The target is a TF-B3 domain-containing protein from Handroanthus impetiginosus, and the binder is an 84-residue minibinder.

Target sequence: MISEEKERIIWTKRAKKSSLVMDPVPDLPEAFKNRILGCEGDPESAVLIIQKELTKTDLSTGHGRLSVPYKKVRNQFLKASEEDQSNTEKGGIKTTLIQPCLEKCEISLRNWKSNSEYVLVRDWNKVCSRNELREGMKIQLWSFRTNSSDQLRFALVNVD

Starting binder sequence: MGLSPEAIKEFYELKDRVLASNPTEDELIKSFLQFYKLNMKRMREATAGLSEEEKERVKLQVRKQLGALYRIIKAAWEKLQAAQ

Predicted structure:
Amino acid sequence: MISEEKERIIWTKRAKKSSLVMDPVPDLPEAFKNRILGCEGDPESAVLIIQKELTKTDLSTGHGRLSVPYKKVRNQFLKASEEDQSNTEKGGIKTTLIQPCLEKCEISLRNWKSNSEYVLVRDWNKVCSRNELREGMKIQLWSFRTNSSDQLRFALVNVD
Amino acid sequence: MGLSPEAIKEFYELKDRVLASNPTEDELIKSFLQFYKLNMKRMREATAGLSEEEKERVKLQVRKQLGALYRIIKAAWEKLQAAQ
């Protein structure tokens, strides 16, 4: 059985290989740190998962998902148990997303191994319309942890 | 281990001072976030020589304690808003 630390190291090496362009990578805005704390999250636990431009398929209502390809993930963000949970059950990991507008909504993380990607699904189309997301906009996806129970949560930053 | 008795005393002094200023929710959160960052830094310094497993255990404990302190000051702030 691979330990959480060894899995974290392997994942981190893979994520760093997928970083192709030396774009500026802004830090998490203070407004998001404030919002995370206000939602009983640990702003010090914030981990940048991916910075990417939104694609046409990310915005297609028929797909209803944000694509997070393994090769573009910059940092490990899952415990071993969470990785298994994302792979083995319908619905994946059900949790919350702090949207660009700073409002919280429900979202699910799934691991689509056959496509070599994670995806955010469930209310993704509503996130897009509510926040007026368009093709080519640069976004950051962050994870963070709750204070009391170390539960996985997400934040989406529009860095355009 | 966890937050020191001195840190707990500092929290109650902060709570009294911050609530006396009749803050907005954003001002409350910003003030507590400064306290949060300070104590996470203290925790990292105090645990620098420990194993990764021990560091993680202490981090989770301090995070839980800081979350509980936030709930205390938030609840007190909410009472002040309701008495408005």

Every structure and every verdict on binding below is computed, not measured at the bench.

## Ile29 and Arg63

Problem: Would leucine in place of Ile29, together with tyrosine in place of Arg63, be predicted to leave the binder holding the target any differently from the starting design?

Solution: Yes, much more weakly, by prediction, so the starting design remains the working design. Ile29, on the binder's helix 2, lies against the target's Asn34 and Leu37. Arg63, on helix 3, touches Asp42 and Asn147 and forms salt bridges with Asp42 and Asp150. Neither new side chain is placed reliably. Tyrosine has no positive charge to offer those aspartates, which may contribute, but the pair can't be separated.

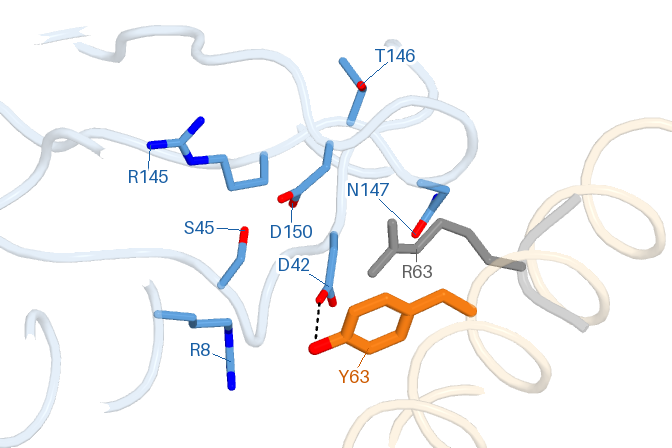
Close-up of tyrosine in place of Arg63, with the old side chain gray, the new one orange and target residues, including Asp42, Asn147 and Asp150, blue. Here and below, any dashes link polar atoms that lie close in one sampled model; a bond that most other predictions lack is treated as absent in the text.

## Leu60

Problem: Is tyrosine in place of Leu60 predicted to impair binding to the target?

Solution: Yes, binding is predicted to be badly impaired, and Leu60 stays. This helix 3 leucine sits against the target's Asp150. Tyrosine makes only faint contact there and with Ser148. Nearby, the binder's Tyr36 loses Glu44, Arg63 loses its packing on Asn147, and Lys64 loses Ser148. The bulkier ring probably disturbs its neighbors.

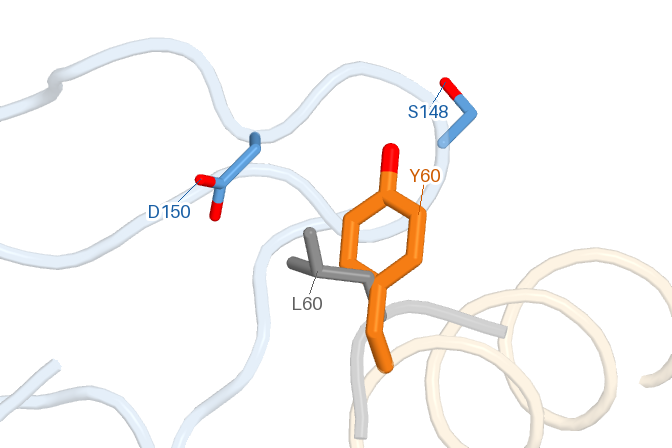
Close-up of tyrosine in place of Leu60, with the target's Ser148 and Asp150.

## Arg63

Problem: Rate glutamate in place of Arg63 for predicted binding: helps, hurts, or neutral?

Solution: Hurts, and by a large predicted margin; the working design keeps Arg63. The arginine bridges the target's Asp42 and Asp150, while the glutamate has no dependable position in the model. The likely reason is charge: a negative side chain replaces a positive one beside two acidic residues.

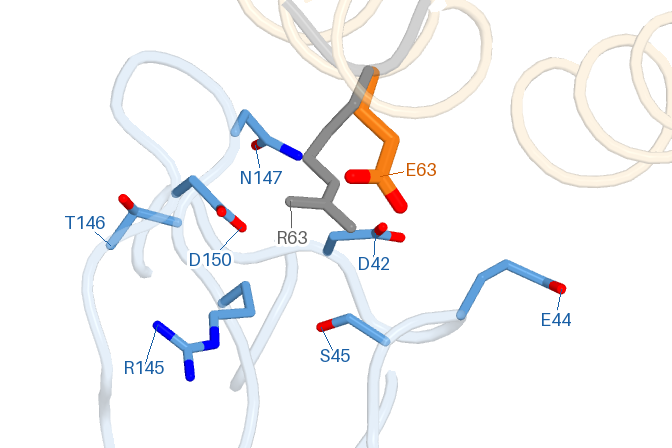
Close-up of glutamate in place of Arg63, laid onto the earlier design's pose, with the target's Asp42, Asn147 and Asp150 among the residues drawn.

## Arg44

Problem: Would serine in place of Arg44 be expected to change how strongly the binder holds the target, compared with the working design?

Solution: Yes, it is predicted to bind far more weakly, and the substitution is dropped. Arg44, on helix 2, forms a salt bridge with the target's Glu44. Serine is short and uncharged, so it presumably can't replace that attraction, and the model gives it no settled place.

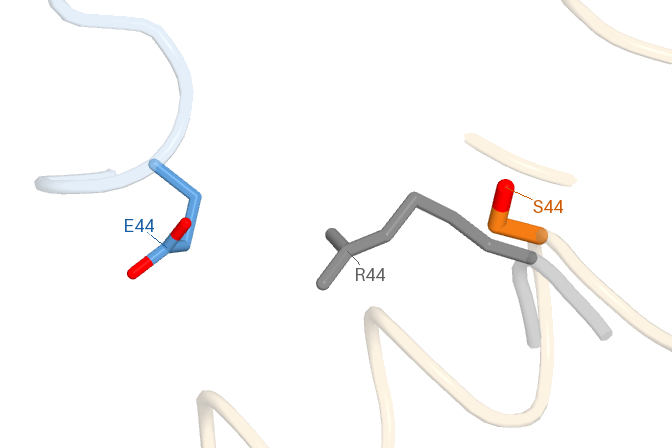
Close-up of serine in place of Arg44, with the target's Glu44.

## Arg71

Problem: Does the prediction say that asparagine in place of Arg71 impairs binding?

Solution: Yes, severely, so Arg71 remains. This helix 3 arginine only grazes the target's Glu40 and Ser148, and asparagine's position is uncertain. Losing a positive charge near Glu40 may matter, but such slight contacts don't fully explain so large a predicted drop.

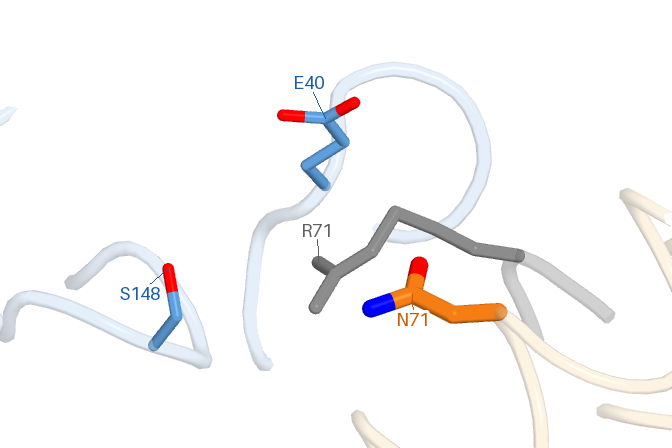
Close-up of asparagine in place of Arg71, with the target's Glu40 and Ser148.

## Tyr36 and Gly67

Problem: Rate lysine in place of Tyr36 combined with asparagine in place of Gly67, as predicted: helps, hurts, or neutral?

Solution: Hurts, with a large predicted loss; neither substitution is kept. Tyr36, on helix 2, lies against the target's Leu37, Asp42, Pro43 and Glu44, and hydrogen-bonds to Asp42 and Asn147. Gly67, on helix 3, has only light contact with Asn147. Neither replacement is modelled with confidence. Lysine lacks an aromatic ring to cover Leu37 and Pro43, a plausible part of the loss, though the mutant doesn't isolate it.

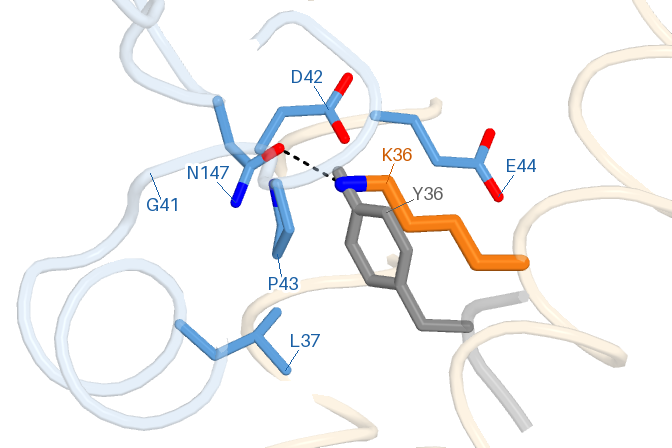
Close-up of lysine in place of Tyr36, with the target's Leu37, Asp42, Pro43, Glu44 and Asn147 among the residues drawn.

## Ile29 and Leu60

Problem: Would asparagine in place of Ile29, alongside tyrosine in place of Leu60, be predicted to bind any differently from the working design?

Solution: Yes, much more weakly, as modelled, and both original residues stay. Ile29 covers the target's Asn34 and Leu37, and Leu60 meets Asp150; both replacements lack a trustworthy placement. Tyrosine at position 60 already did badly alone, so this mutant says little about asparagine, although a polar side chain seems a poor partner for Leu37.

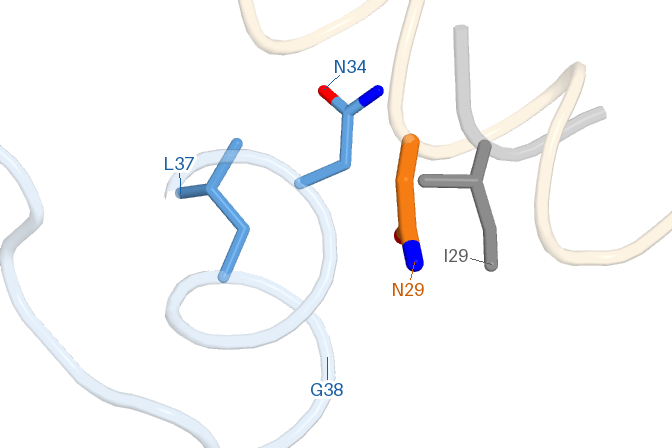
Close-up of asparagine in place of Ile29, with the target's Asn34, Leu37 and Gly38.

## Arg63 again

Problem: Is leucine in place of Arg63 predicted to impair binding?

Solution: Yes, heavily, and the working design is unchanged. The arginine's salt bridges to the target's Asp42 and Asp150 have no counterpart in leucine, whose position the model leaves open. An uncharged, greasy side chain is probably ill suited to this acidic patch.

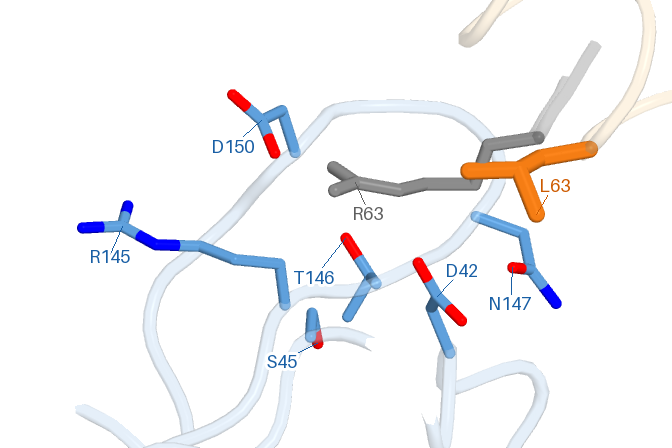
Close-up of leucine in place of Arg63, with the target's Asp42, Asn147 and Asp150 among the residues drawn.

## Lys64

Problem: Rate leucine in place of Lys64 by its predicted effect: helps, hurts, or neutral?

Solution: Hurts, again by a wide predicted margin, so Lys64 is retained. On helix 3, the lysine rests against the target's Ser148. Leucine isn't placed convincingly. A nonpolar side chain may suit this polar neighbor less well, though one contact is thin evidence for so large an effect.

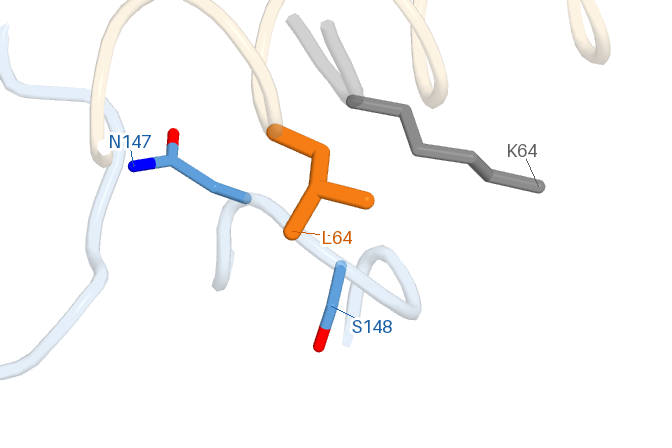
Close-up of leucine in place of Lys64, with the target's Asn147 and Ser148.

## Leu60 and Arg71

Problem: Would methionine in place of Leu60, plus aspartate in place of Arg71, be predicted to alter binding relative to the working design?

Solution: Yes, for the worse: predicted binding is far weaker, and neither substitution is carried forward. Methionine keeps the contact with the target's Asp150. Aspartate loses the arginine's light touch on Glu40 and Ser148. Placing a negative charge near Glu40 could be harmful, but the two changes came together and the blame can't be assigned.

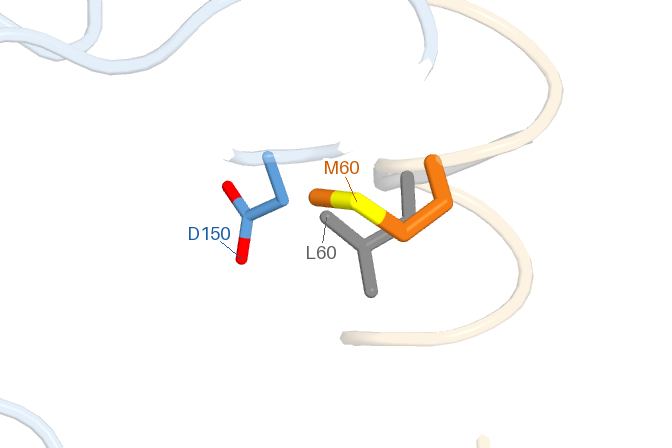
Close-up of methionine in place of Leu60, with the target's Asp150.

## Lys30

Problem: Does alanine in place of Lys30 impair the predicted binding?

Solution: No, it improves it, and greatly by prediction. The mutant becomes the working design, so Ala30 is carried forward. Position 30 is on helix 2, where both the lysine and the alanine only brush the target's Asn34. The contacts don't explain the size of the gain.

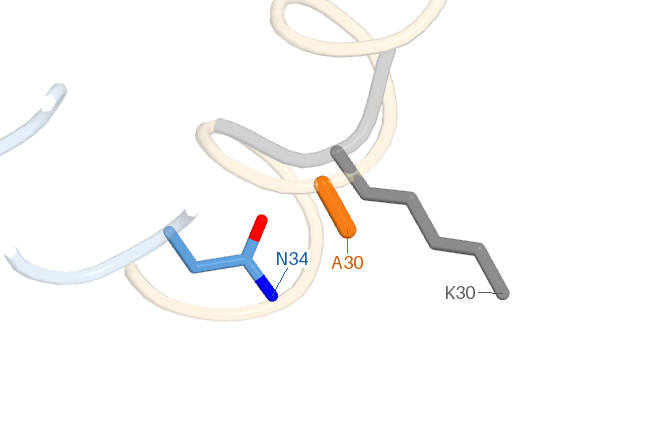
Close-up of alanine in place of Lys30, with the target's Asn34.

## Phe32 and Arg44

Problem: Rate tryptophan in place of Phe32 with glutamine in place of Arg44, on predicted binding: helps, hurts, or neutral?

Solution: Hurts, with a large predicted loss against the Ala30 design, which stands. Phe32, on helix 2, packs against the target's Leu37, and Arg44 bridges Glu44. Both new side chains are poorly resolved. Glutamine, like serine before it, lacks arginine's charge, which may account for some of the loss; tryptophan's share is unknown.

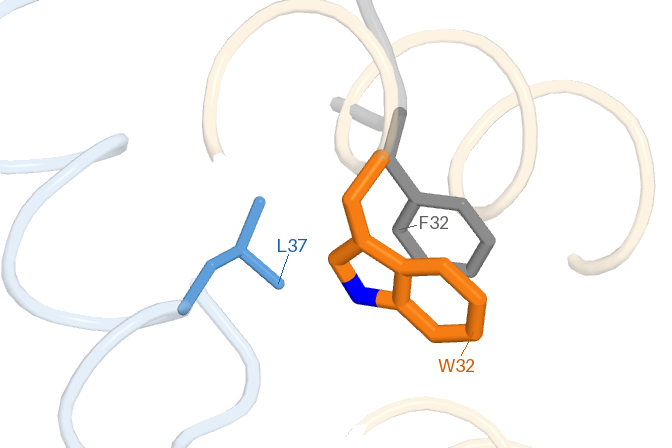
Close-up of tryptophan in place of Phe32, with the target's Leu37.

## Ile29 alone

Problem: Would glutamate in place of Ile29 be predicted to leave binding any different from that of the working design?

Solution: Yes, much weaker, by prediction, so Ile29 stays. Glutamate still reaches the target's Asn34, but contacts Gly38 where isoleucine had Leu37. Swapping a nonpolar side chain for a charged one probably forfeits a good match to that leucine.

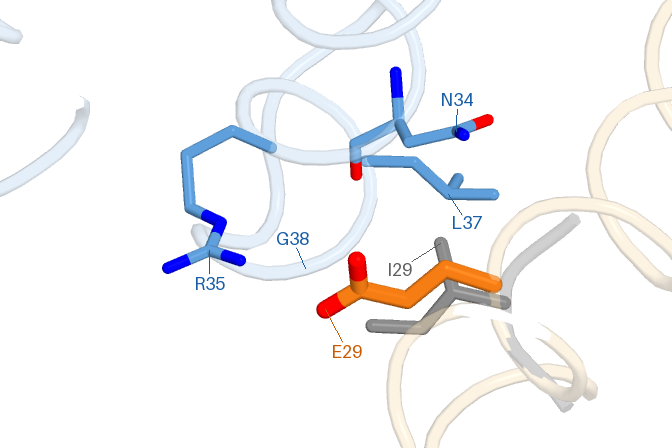
Close-up of glutamate in place of Ile29, with the target's Asn34, Leu37 and Gly38 among the residues drawn.

## Gln34 and Tyr36

Problem: Are glutamate in place of Gln34 and tryptophan in place of Tyr36, made together, predicted to impair binding?

Solution: Yes, binding is predicted to be plainly weaker, though the drop is less drastic than a collapse, and the working design holds. Gln34's faint contact with the target's Glu30 disappears. Trp36 keeps Tyr36's packing and its hydrogen bond to Asp42, and adds packing on Asn147 while losing the hydrogen bond there. The binder's Tyr70 also loses Gly38. Tryptophan's extra bulk may crowd the site, but the pair leaves this unsettled.

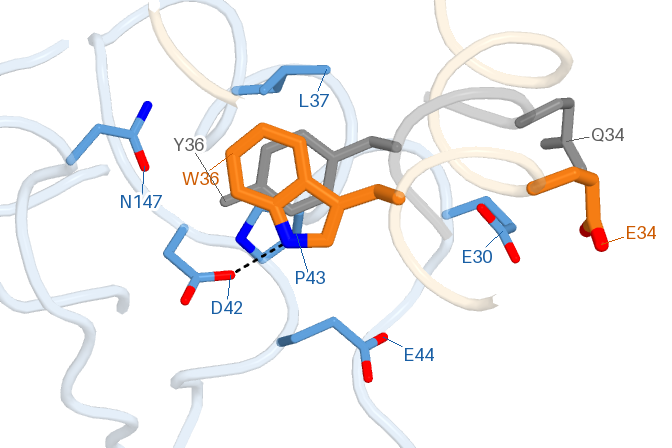
Close-up of tryptophan in place of Tyr36 and glutamate in place of Gln34, with the target's Glu30, Leu37, Asp42, Pro43, Glu44 and Asn147.

## Tyr70

Problem: Rate phenylalanine in place of Tyr70, as predicted: helps, hurts, or neutral?

Solution: Neutral; predicted binding is about the same, and the working design keeps Tyr70. On helix 3, the tyrosine packs against the target's Gly38. Phenylalanine does too, and adds Leu37. The two differ only by a hydroxyl group, which apparently counts for little here.

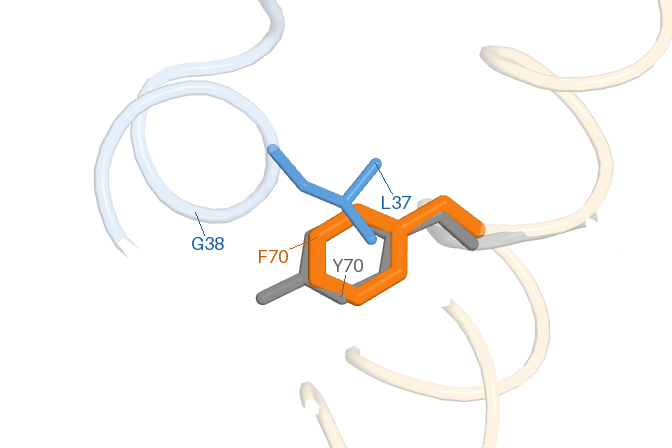
Close-up of phenylalanine in place of Tyr70, with the target's Leu37 and Gly38.

## Met43 and Arg71

Problem: Would valine in place of Met43, with lysine in place of Arg71, be predicted to bind the target differently from the working design?

Solution: Yes, far more weakly in the prediction, and both substitutions are discarded. Met43, on helix 2, has no lasting contact with the target. In the working design Arg71 forms a salt bridge with Glu40. Neither replacement is confidently positioned. Lysine keeps the positive charge, so charge loss can't be the cause; the contacts leave the result unexplained.

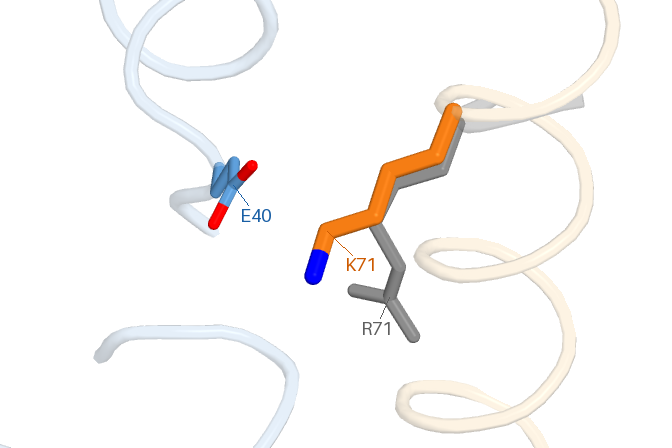
Close-up of lysine in place of Arg71, with the target's Glu40.

## Leu33 and Arg63

Problem: Does glutamine in place of both Leu33 and Arg63 impair binding, according to the prediction?

Solution: Yes, greatly, so both residues stay. Leu33, on helix 2, packs against the target's Lys33, Asn34, Leu37 and Pro43; Arg63 bridges Asp42 and Asp150. The model settles neither glutamine. Losing arginine's charge probably contributes, in line with the other Arg63 mutants, while the effect at Leu33 can't be isolated.

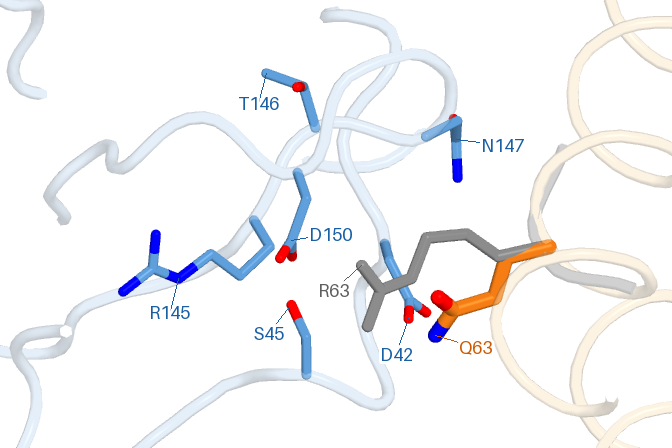
Close-up of glutamine in place of Arg63, laid onto the earlier design's pose, with the target's Asp42, Asn147 and Asp150 among the residues drawn.

## Tyr36 and Lys37

Problem: Rate phenylalanine in place of Tyr36 together with glutamine in place of Lys37, for predicted binding: helps, hurts, or neutral?

Solution: Helps, by a clear predicted margin, and both substitutions are carried forward. Phe36 gives up the hydrogen bonds to the target's Asp42 and Asn147, but keeps the packing on Leu37, Asp42, Pro43 and Glu44 and adds Asn147. Gln37 loses the lysine's salt bridge with Glu30, but also its like charge near Lys33, and now only skims Lys33 and Glu44. The binder's Tyr70 trades Gly38 for Glu40. Keeping an aromatic ring while removing a charge clash may explain the gain, with the credit undivided.

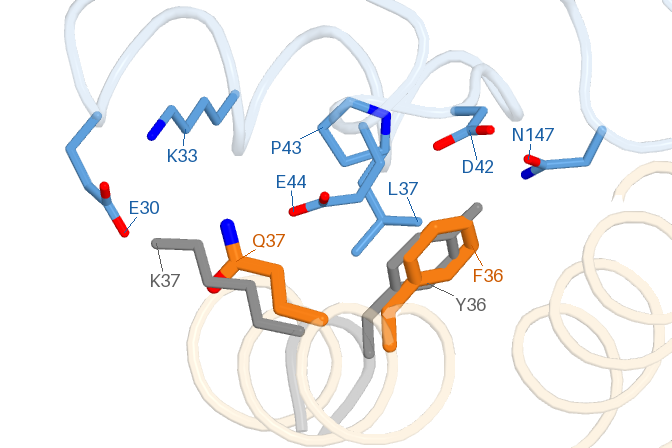
Close-up of phenylalanine in place of Tyr36 and glutamine in place of Lys37, with the target's Glu30, Lys33, Leu37, Asp42, Pro43, Glu44 and Asn147.

## The final design

The best design overall is this last mutant, which carries Ala30, Phe36 and Gln37 and is predicted to bind far better than the starting design.

Final binder sequence: MGLSPEAIKEFYELKDRVLASNPTEDELIASFLQFFQLNMKRMREATAGLSEEEKERVKLQVRKQLGALYRIIKAAWEKLQAAQ

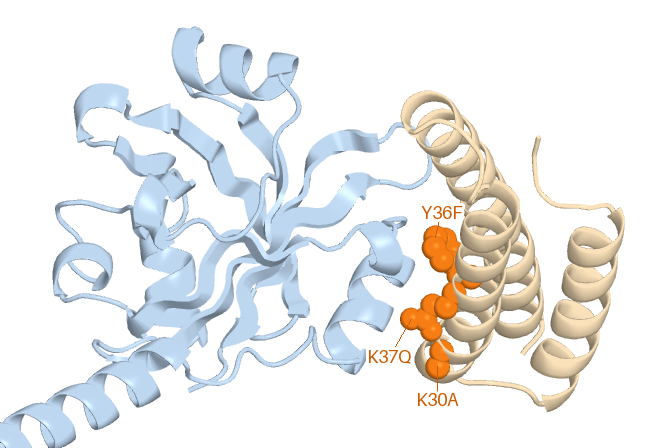
The whole final complex, with the target pale blue, the binder pale orange and the side chains that differ from the start shown as orange spheres.

## What this target wants from a binder

The predictions favor a nonpolar face on helix 2 against the target's Leu37 and Pro43. Ile29, Phe32, Leu33 and Phe36 provide it. Glutamate at position 29 is predicted to hurt on its own; the evidence at 32 and 33 comes only from paired substitutions. Position 36 seems to want an aromatic ring of moderate size: phenylalanine came with a gain, while tryptophan and lysine came with losses, each alongside another change.

Around this face the target is acidic, and the predictions favor arginine at three positions: 44 facing Glu44, 63 facing Asp42 and Asp150, and 71 facing Glu40. Arg63 has the strongest support, since all four replacements fared much worse, two of them as single substitutions. At 71, asparagine failed alone, and even lysine failed, though beside another change. Lys64, near Ser148, is also best kept over leucine.

Not every charge earns its place. Lys37 had a salt bridge yet was replaced in a mutant predicted to improve, and removing Lys30 is predicted to help for reasons the contacts don't show. Leu60 is best left alone: tyrosine there is predicted to hurt, and methionine is untested by itself. Position 70 appears to accept tyrosine or phenylalanine.

What the predictions advise against is acidic or uncharged side chains opposite the target's acids, charged ones against Leu37, and added bulk at Leu60.